# Nanobody swaps against an acidic site on a cyanobacterial regulator

A glutamate on one of the target's helices stands out at this site: the starting nanobody meets it with arginines from CDR1 and CDR3 and a tyrosine from CDR2. The target is a putative transcriptional regulator from Cyanobacteriota.

Target sequence: MPQESDKRLTPADLRQRTGLTQVHFAISIGKSPSTITKWEARSSLPRGTPSEIKRMCEAYKCTLDELIEAFEGIDIEPE

Starting nanobody: QVQLQESGGGLVQPGGSLRLSCAASGRTSGAIRVSWFRQAPGKEREFVAVAYLVTGIIFYADSVQGRFTVSRDDAKNTVYLQMNSLKPEDTAVYYCAIRVRGRDGRYFIYWGQGTQVTVSA

Co-folded model of the target and the binder:
Amino acid sequence: MPQESDKRLTPADLRQRTGLTQVHFAISIGKSPSTITKWEARSSLPRGTPSEIKRMCEAYKCTLDELIEAFEGIDIEPE
Amino acid sequence: QVQLQESGGGLVQPGGSLRLSCAASGRTSGAIRVSWFRQAPGKEREFVAVAYLVTGIIFYADSVQGRFTVSRDDAKNTVYLQMNSLKPEDTAVYYCAIRVRGRDGRYFIYWGQGTQVTVSA
Repeated sequence: MPQESDKRLTPADLRQRTGLTQVHFAISIGKSPSTITKWEARSSLPRGTPSEIKRMCEAYKCTLDELIEAFEGIDIEPE
Repeated sequence: QVQLQESGGGLVQPGGSLRLSCAASGRTSGAIRVSWFRQAPGKEREFVAVAYLVTGIIFYADSVQGRFTVSRDDAKNTVYLQMNSLKPEDTAVYYCAIRVRGRDGRYFIYWGQGTQVTVSA
């Protein structure tokens, strides 16, 4: 279904919901502002330990599944 | 694993309103988002709206923005599509779909059977 991918969560959507700018959000999770800019431009993916990924979910106030969808998309297997 | 049933469709005059329901049953744990799509005769299915269930983020297609509103009743496992200011161009079968993370970590989409909405003068 080509239309299934028309609208989806993006890293910018997640951050904007927090009310923080890219700079302030970066500070809140211990990253540089350029890291957040690259994530939102989809020129890099977040990498980290499980605790770092948990911190991202806490900062974005999202589930891991939502984080994955926003950054990578999800491969769907219909039944 | 998940069954969806749409309801609330019908015949309405232009400018009228309808509220569609998408009731989910079965294993709804791991649900990520619920989407609405529509398909008019002879056309491809098109996106209408999506609601992310934890963050609460909602997106709408440009053609319905400002006229359609998604809401939900978590106690009933039901998502609603409030359709206001309906136009003949909104005539279609409306489908809901749910994206779910399964117990093995794979992701699935389940579709309802659809409900007809007809807007005619």

All structures here are predicted, and each effect is computed from the modelled interface, not measured. Numbering runs sequentially along each chain, without an antibody scheme.

That glutamate is target E69, which shares its helix with D65 and E66. The binder's CDR2 also covers target L9, D13 and R17, while CDR3 follows the target's tail from I74 to E79. Each candidate is built on and compared with the baseline, the best design so far.

## CDR3 along the target's tail

The first candidate, F108Y, is predicted to strengthen binding. Binder F108 rests against target E79, whereas the tyrosine lies against I76 and P78, and neighbouring binder I109 gains contact with target D75. No hydrogen bond to the target appears for the new hydroxyl, so the benefit may come from placing the ring among less polar neighbours. F108Y enters the baseline.

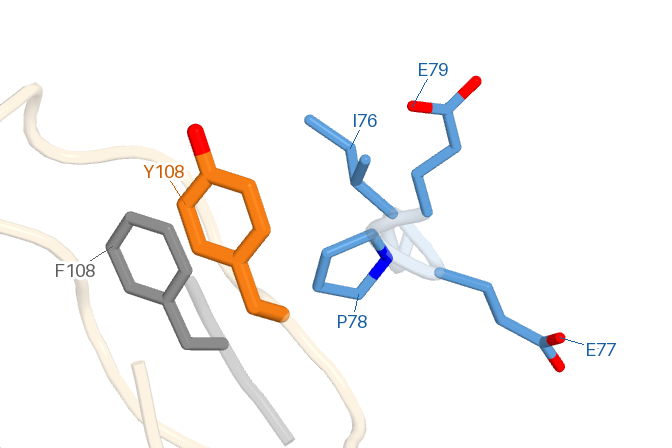
F108Y beside target I76, E77, P78 and E79, with the old side chain gray, the new one orange and target residues blue. Here and below, any dashes link polar atoms that lie close in one sampled model; the text counts only contacts that most of the models share.

With Y108F/Y110E, predicted affinity falls. The restored phenylalanine only grazes target I76 and E77, and binder position 110 trades a ring against target P78 for a carboxylate near E79. The binder also shifts. Charge repulsion and undoing the earlier swap could both contribute, and the baseline stands.

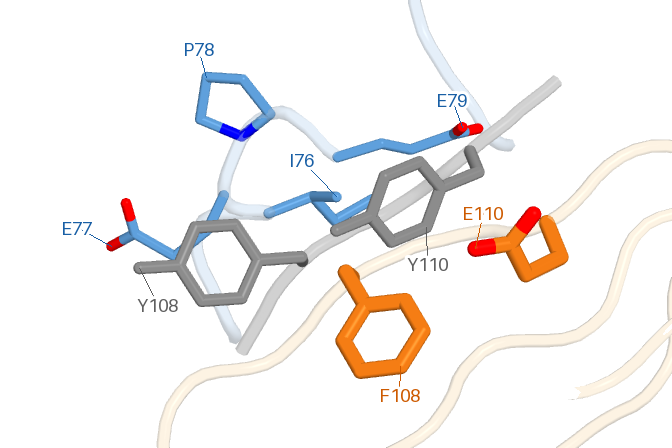
Y108F/Y110E along target residues I76 to E79.

## The acidic helix and its flanks

I32Y in CDR1 leaves predicted affinity about the same. The isoleucine touches target D65; the tyrosine keeps that contact, reaches I74 and hydrogen-bonds to E69. As the binder repositions, however, its R33 and R99 lose their packing against target E69, which may cancel the gain. The swap is not adopted here.

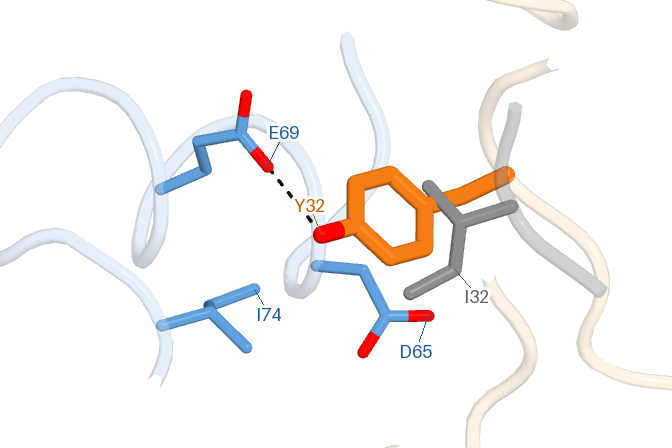
I32Y with target D65, E69 and I74.

The CDR2 pair V54R/F59M is expected to reduce affinity sharply. In the baseline, binder V54 sits against target T63, and binder F59 covers target K7, L9 and D13. The altered nanobody cannot be placed reliably, so its contacts are unknown. A long charged side chain at 54, the missing ring at 59, or both could be responsible.

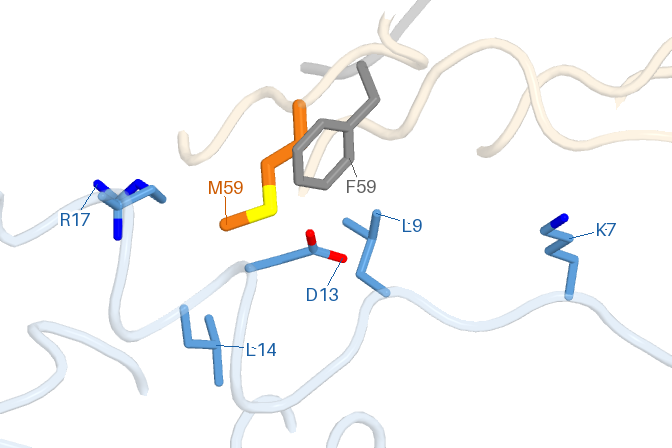
F59M, from V54R/F59M, near target K7, L9, D13 and R17.

For Y107T in CDR3, the predicted effect is strongly negative. Binder Y107 hydrogen-bonds to target D65, leans on D65 and I68, and pairs its backbone with that of I76, linking the helix to the tail. Threonine is probably too short to do the same, though there is no dependable structure to confirm this.

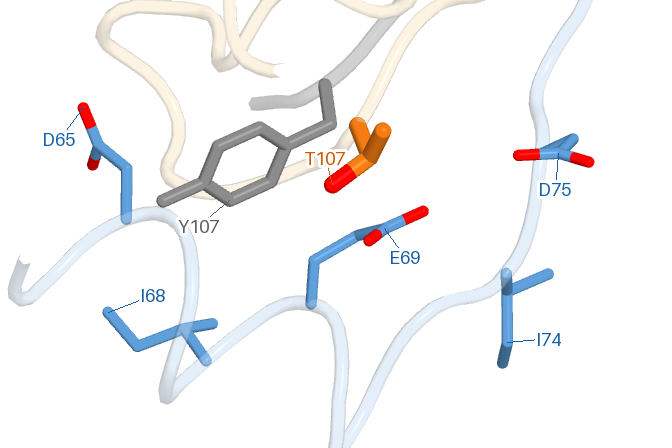
Y107T among target D65, I68, E69 and I74.

Y52W/T55Y, in CDR2, is predicted to weaken binding greatly. Binder Y52 fits among target L9, E66 and E69, hydrogen-bonding to the L9 backbone and to E69, while binder T55 hydrogen-bonds to target E66. Both swaps add bulk, and tryptophan lacks the bridging hydroxyl. Crowding is plausible, but the new arrangement is uncertain and neither swap can be singled out.

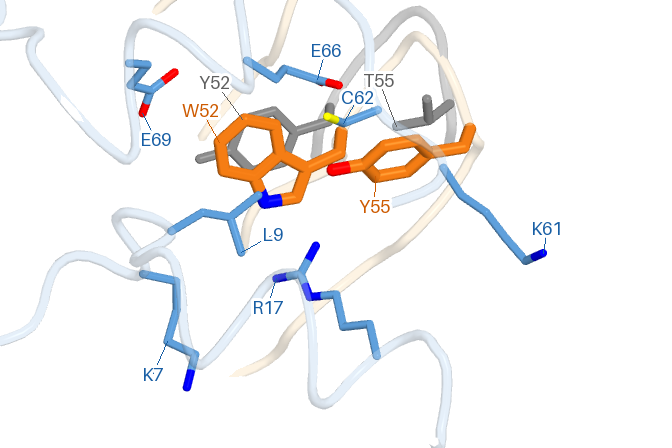
Y52W/T55Y facing target L9, R17, C62, E66 and E69.

R33S in CDR1 lowers predicted affinity. The arginine forms a salt bridge with target E69, whereas serine makes no lasting contact with the target. The likely cost is the loss of a positive charge that can reach the acidic helix. The baseline still carries only F108Y.

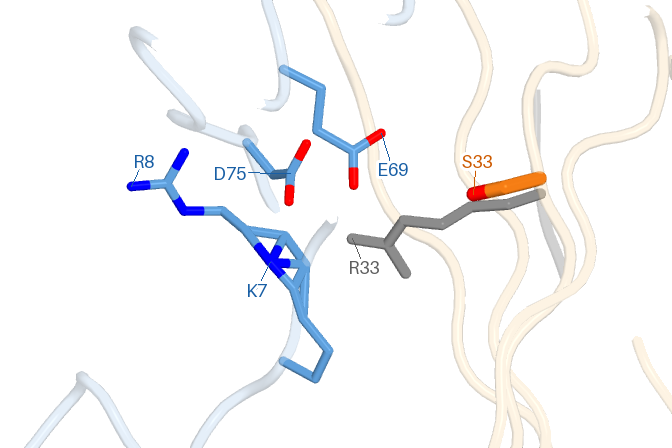
R33S near target K7, R8, E69 and D75.

## Between the tail and target E69

Predicted affinity falls steeply with Y108P/I109T. Binder Y108 contacts target I76 and P78, while binder I109 lies against target D75 and E77 and shares a backbone hydrogen bond with I76. Proline removes the ring and restricts the backbone beside that bond, and threonine makes 109 smaller and more polar. Either might disturb the pairing with the tail, but the prediction settles on no clear binding mode.

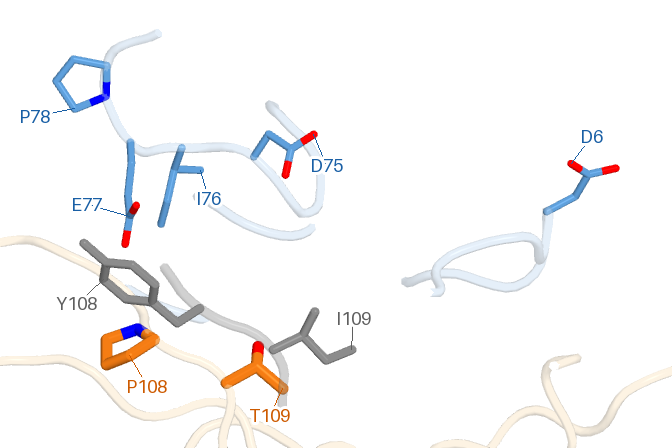
Y108P/I109T with target D6 and residues D75 to P78.

I109W is expected to reduce affinity by a large margin. A bulky indole may not fit where the isoleucine meets target D75 and E77, and could pull the backbone away from target I76. This remains a guess, since the modelled complex is unreliable.

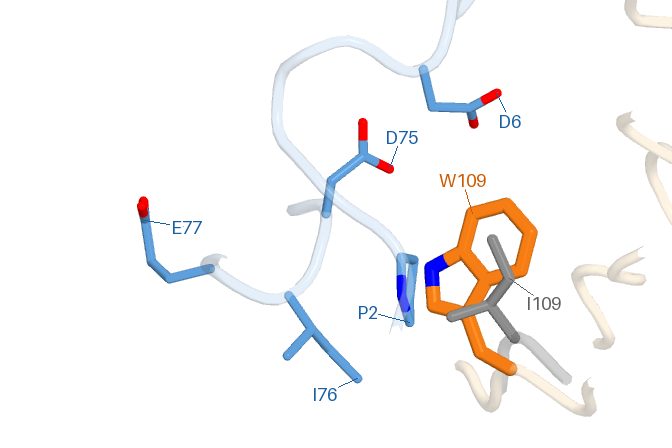
I109W near target D6, D75, I76 and E77.

The predicted effect of R33F is negative. Phenylalanine is large but uncharged, so it cannot replace the salt bridge to target E69, and the binder's placement becomes doubtful. Together with the serine result, this suggests that position 33 needs charge as well as size.

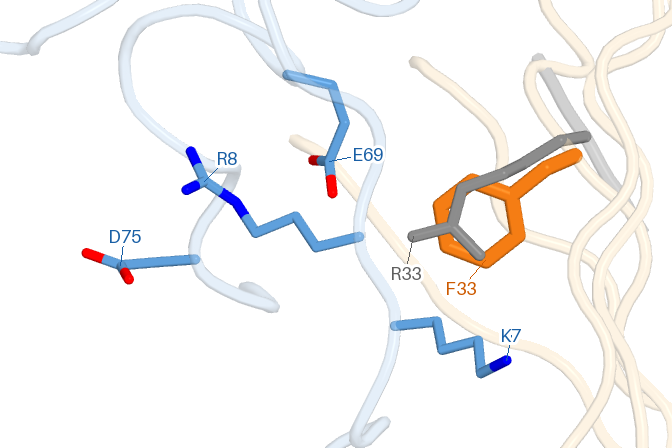
R33F with target K7, R8, E69 and D75.

R106L in CDR3 makes no appreciable difference to predicted affinity. Arginine and leucine both rest against target I76, a nonpolar contact that the carbon atoms of either can supply. This arginine's charge seems dispensable, but the swap offers no gain and is set aside.

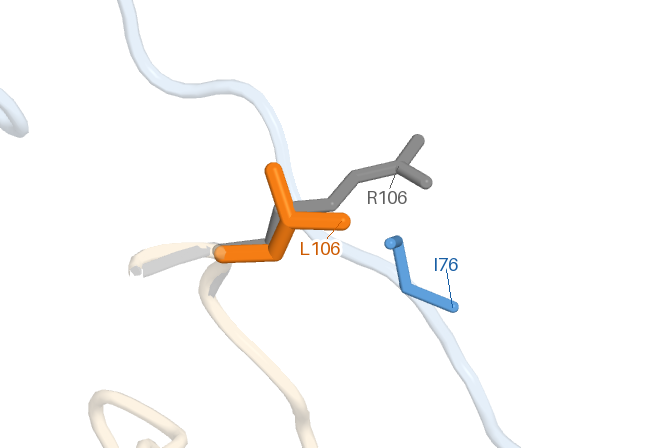
R106L beside target I76.

Y52P is predicted to weaken binding severely. Proline has neither the aromatic ring that fits among target L9, E66 and E69 nor the hydroxyl that links L9 to E69, and it may also distort CDR2. No trustworthy complex emerges to separate these explanations. The baseline keeps Y52.

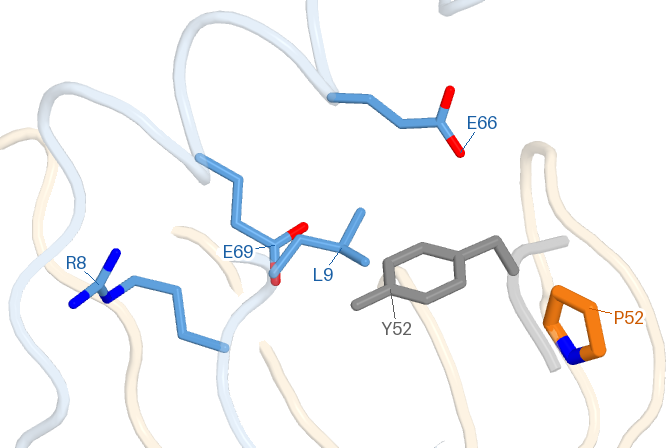
Y52P among target R8, L9, E66 and E69.

## The surface around target L9 and E66

I32Y/T55V is expected to enhance affinity. Binder Y32 again adds a hydrogen bond to target E69. At binder position 55, threonine contacts target E66, whereas valine also nestles against L9, L14 and C62, with backbone hydrogen bonds to R17 and E66. The binder shifts, and the backbones of its L53 and V54 also bond to target E66.

Because I32Y alone is neutral, the gain points to T55V, at least alongside Y32. Replacing a hydroxyl with a methyl probably suits this nonpolar patch. Both swaps join F108Y in the baseline.

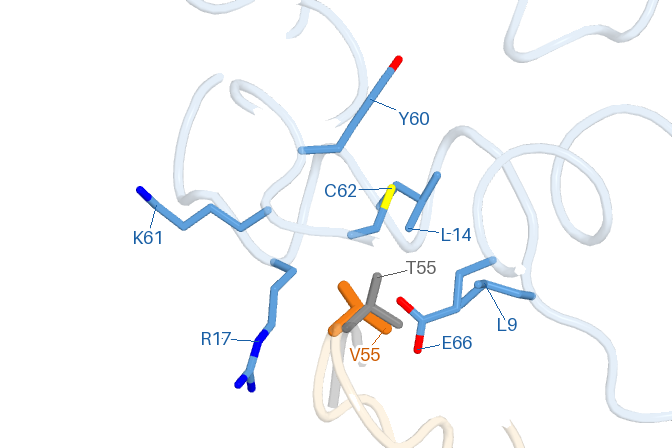
T55V near target L9, L14, R17, C62 and E66, with the old binder laid onto the new pose.

With R33L, predicted affinity drops. Binder R33 still forms its salt bridge to target E69 in the new baseline, and leucine finds no stable partner. Like serine and phenylalanine, it lacks the charge that this position appears to need, so R33 stays.

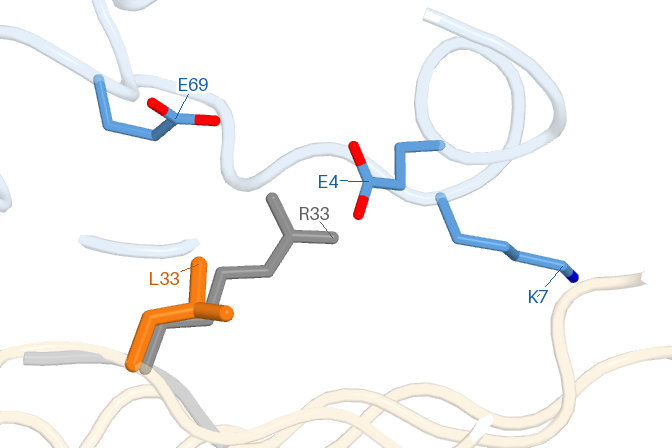
R33L near target E4, K7 and E69.

F59Y in CDR2 is predicted to strengthen binding greatly. The ring keeps its contacts with target K7, L9 and D13, and now also touches R8 and hydrogen-bonds to D13. The added hydroxyl likely explains the gain, giving the aspartate a donor without sacrificing any packing. F59Y is carried forward.

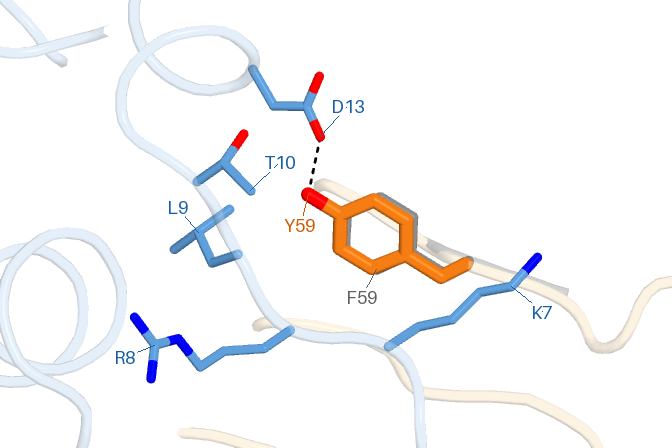
F59Y against target K7, R8, L9, T10 and D13.

For V55T, the predicted effect is strongly negative. Threonine keeps the backbone hydrogen bonds to target R17 and E66 but loses touch with L9 and L14, and binder L53 loses its backbone bond to target E66. Since the two side chains are nearly the same size, polarity is the probable problem beside these leucines. V55 remains.

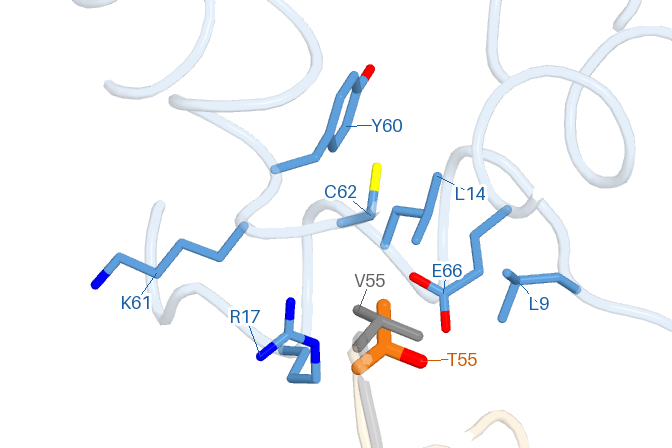
V55T with target L9, L14, R17, C62 and E66.

## Contacts near target K7 and I76

V50T/I109G is expected to reduce affinity substantially. In CDR2, V50 only brushes target K7, and threonine just as lightly brushes D6 and K7. In CDR3, glycine gives up the isoleucine's packing against target I76, leaving faint contact with I76 and E79. These modest changes do not explain so large a loss, and the pair is dropped.

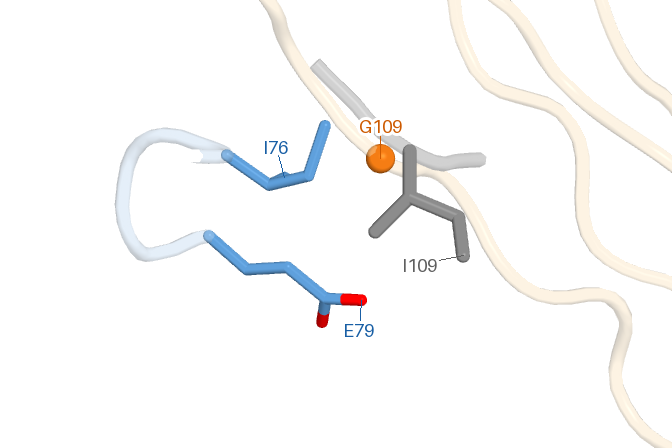
I109G, from V50T/I109G, beside target I76 and E79.

With I109G alone, predicted affinity holds about steady. Contact with target I76 thins in the same way, so the isoleucine side chain seems to add little in this baseline. The previous loss therefore points to V50T, alone or in combination with glycine. Binder V50 might support the shape of CDR2, though its target contacts cannot show this. The baseline is unchanged.

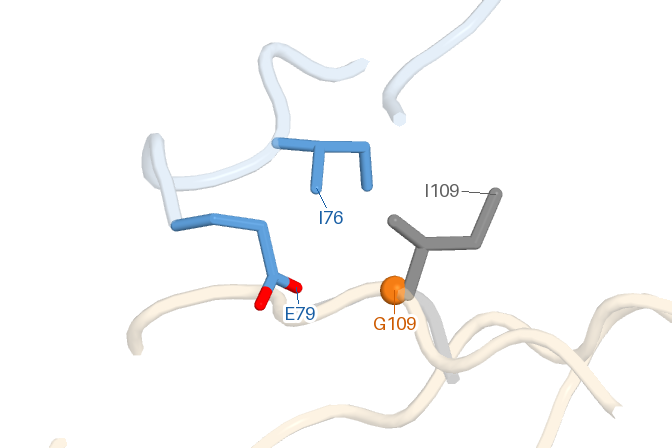
I109G with target I76 and E79.

## The whole interface

The best design carries I32Y/T55V/F59Y/F108Y. Its interface is modelled with confidence, and its predicted affinity is far above that of the starting nanobody.

Final nanobody: QVQLQESGGGLVQPGGSLRLSCAASGRTSGAYRVSWFRQAPGKEREFVAVAYLVVGIIYYADSVQGRFTVSRDDAKNTVYLQMNSLKPEDTAVYYCAIRVRGRDGRYYIYWGQGTQVTVSA

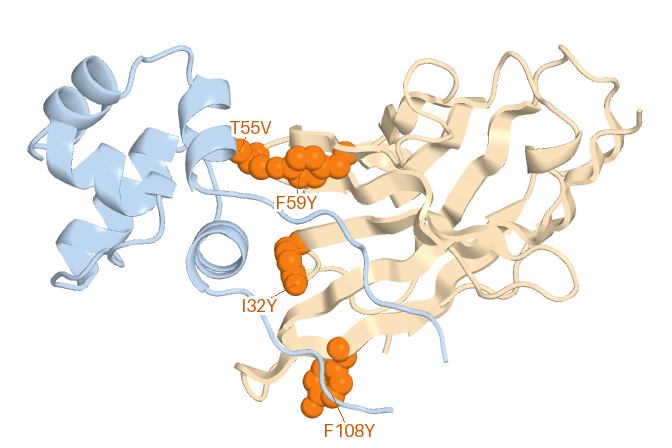
The final complex, with the target pale blue, the binder pale orange and the side chains changed by I32Y/T55V/F59Y/F108Y as orange spheres.

The predictions favor a binder anchored by CDR2. Tyrosine suits position 52, where it links target L9 and E69, and position 59, where it covers target K7 to L9 and hydrogen-bonds to D13. Position 55 does best with a small nonpolar side chain, valine, against target L9, L14 and C62, while the surrounding CDR2 backbone bonds to target E66.

At the acidic helix, the models favor a positive arginine at binder position 33 for target E69 and a tyrosine at 107 for target D65. Along the tail, they prefer tyrosine to phenylalanine at binder position 108. The binder's positions 32 and 106 tolerate the alternatives tried, and 109 accepts glycine in the final design, although tryptophan there is costly in an earlier baseline.

The binder swaps that the predictions disfavor remove the charge at 33, replace the tyrosines at 52 or 107, or put a hydroxyl at 55. Threonine at 50 and an acid at 110, near target E79, also call for caution, though each appears only alongside another swap.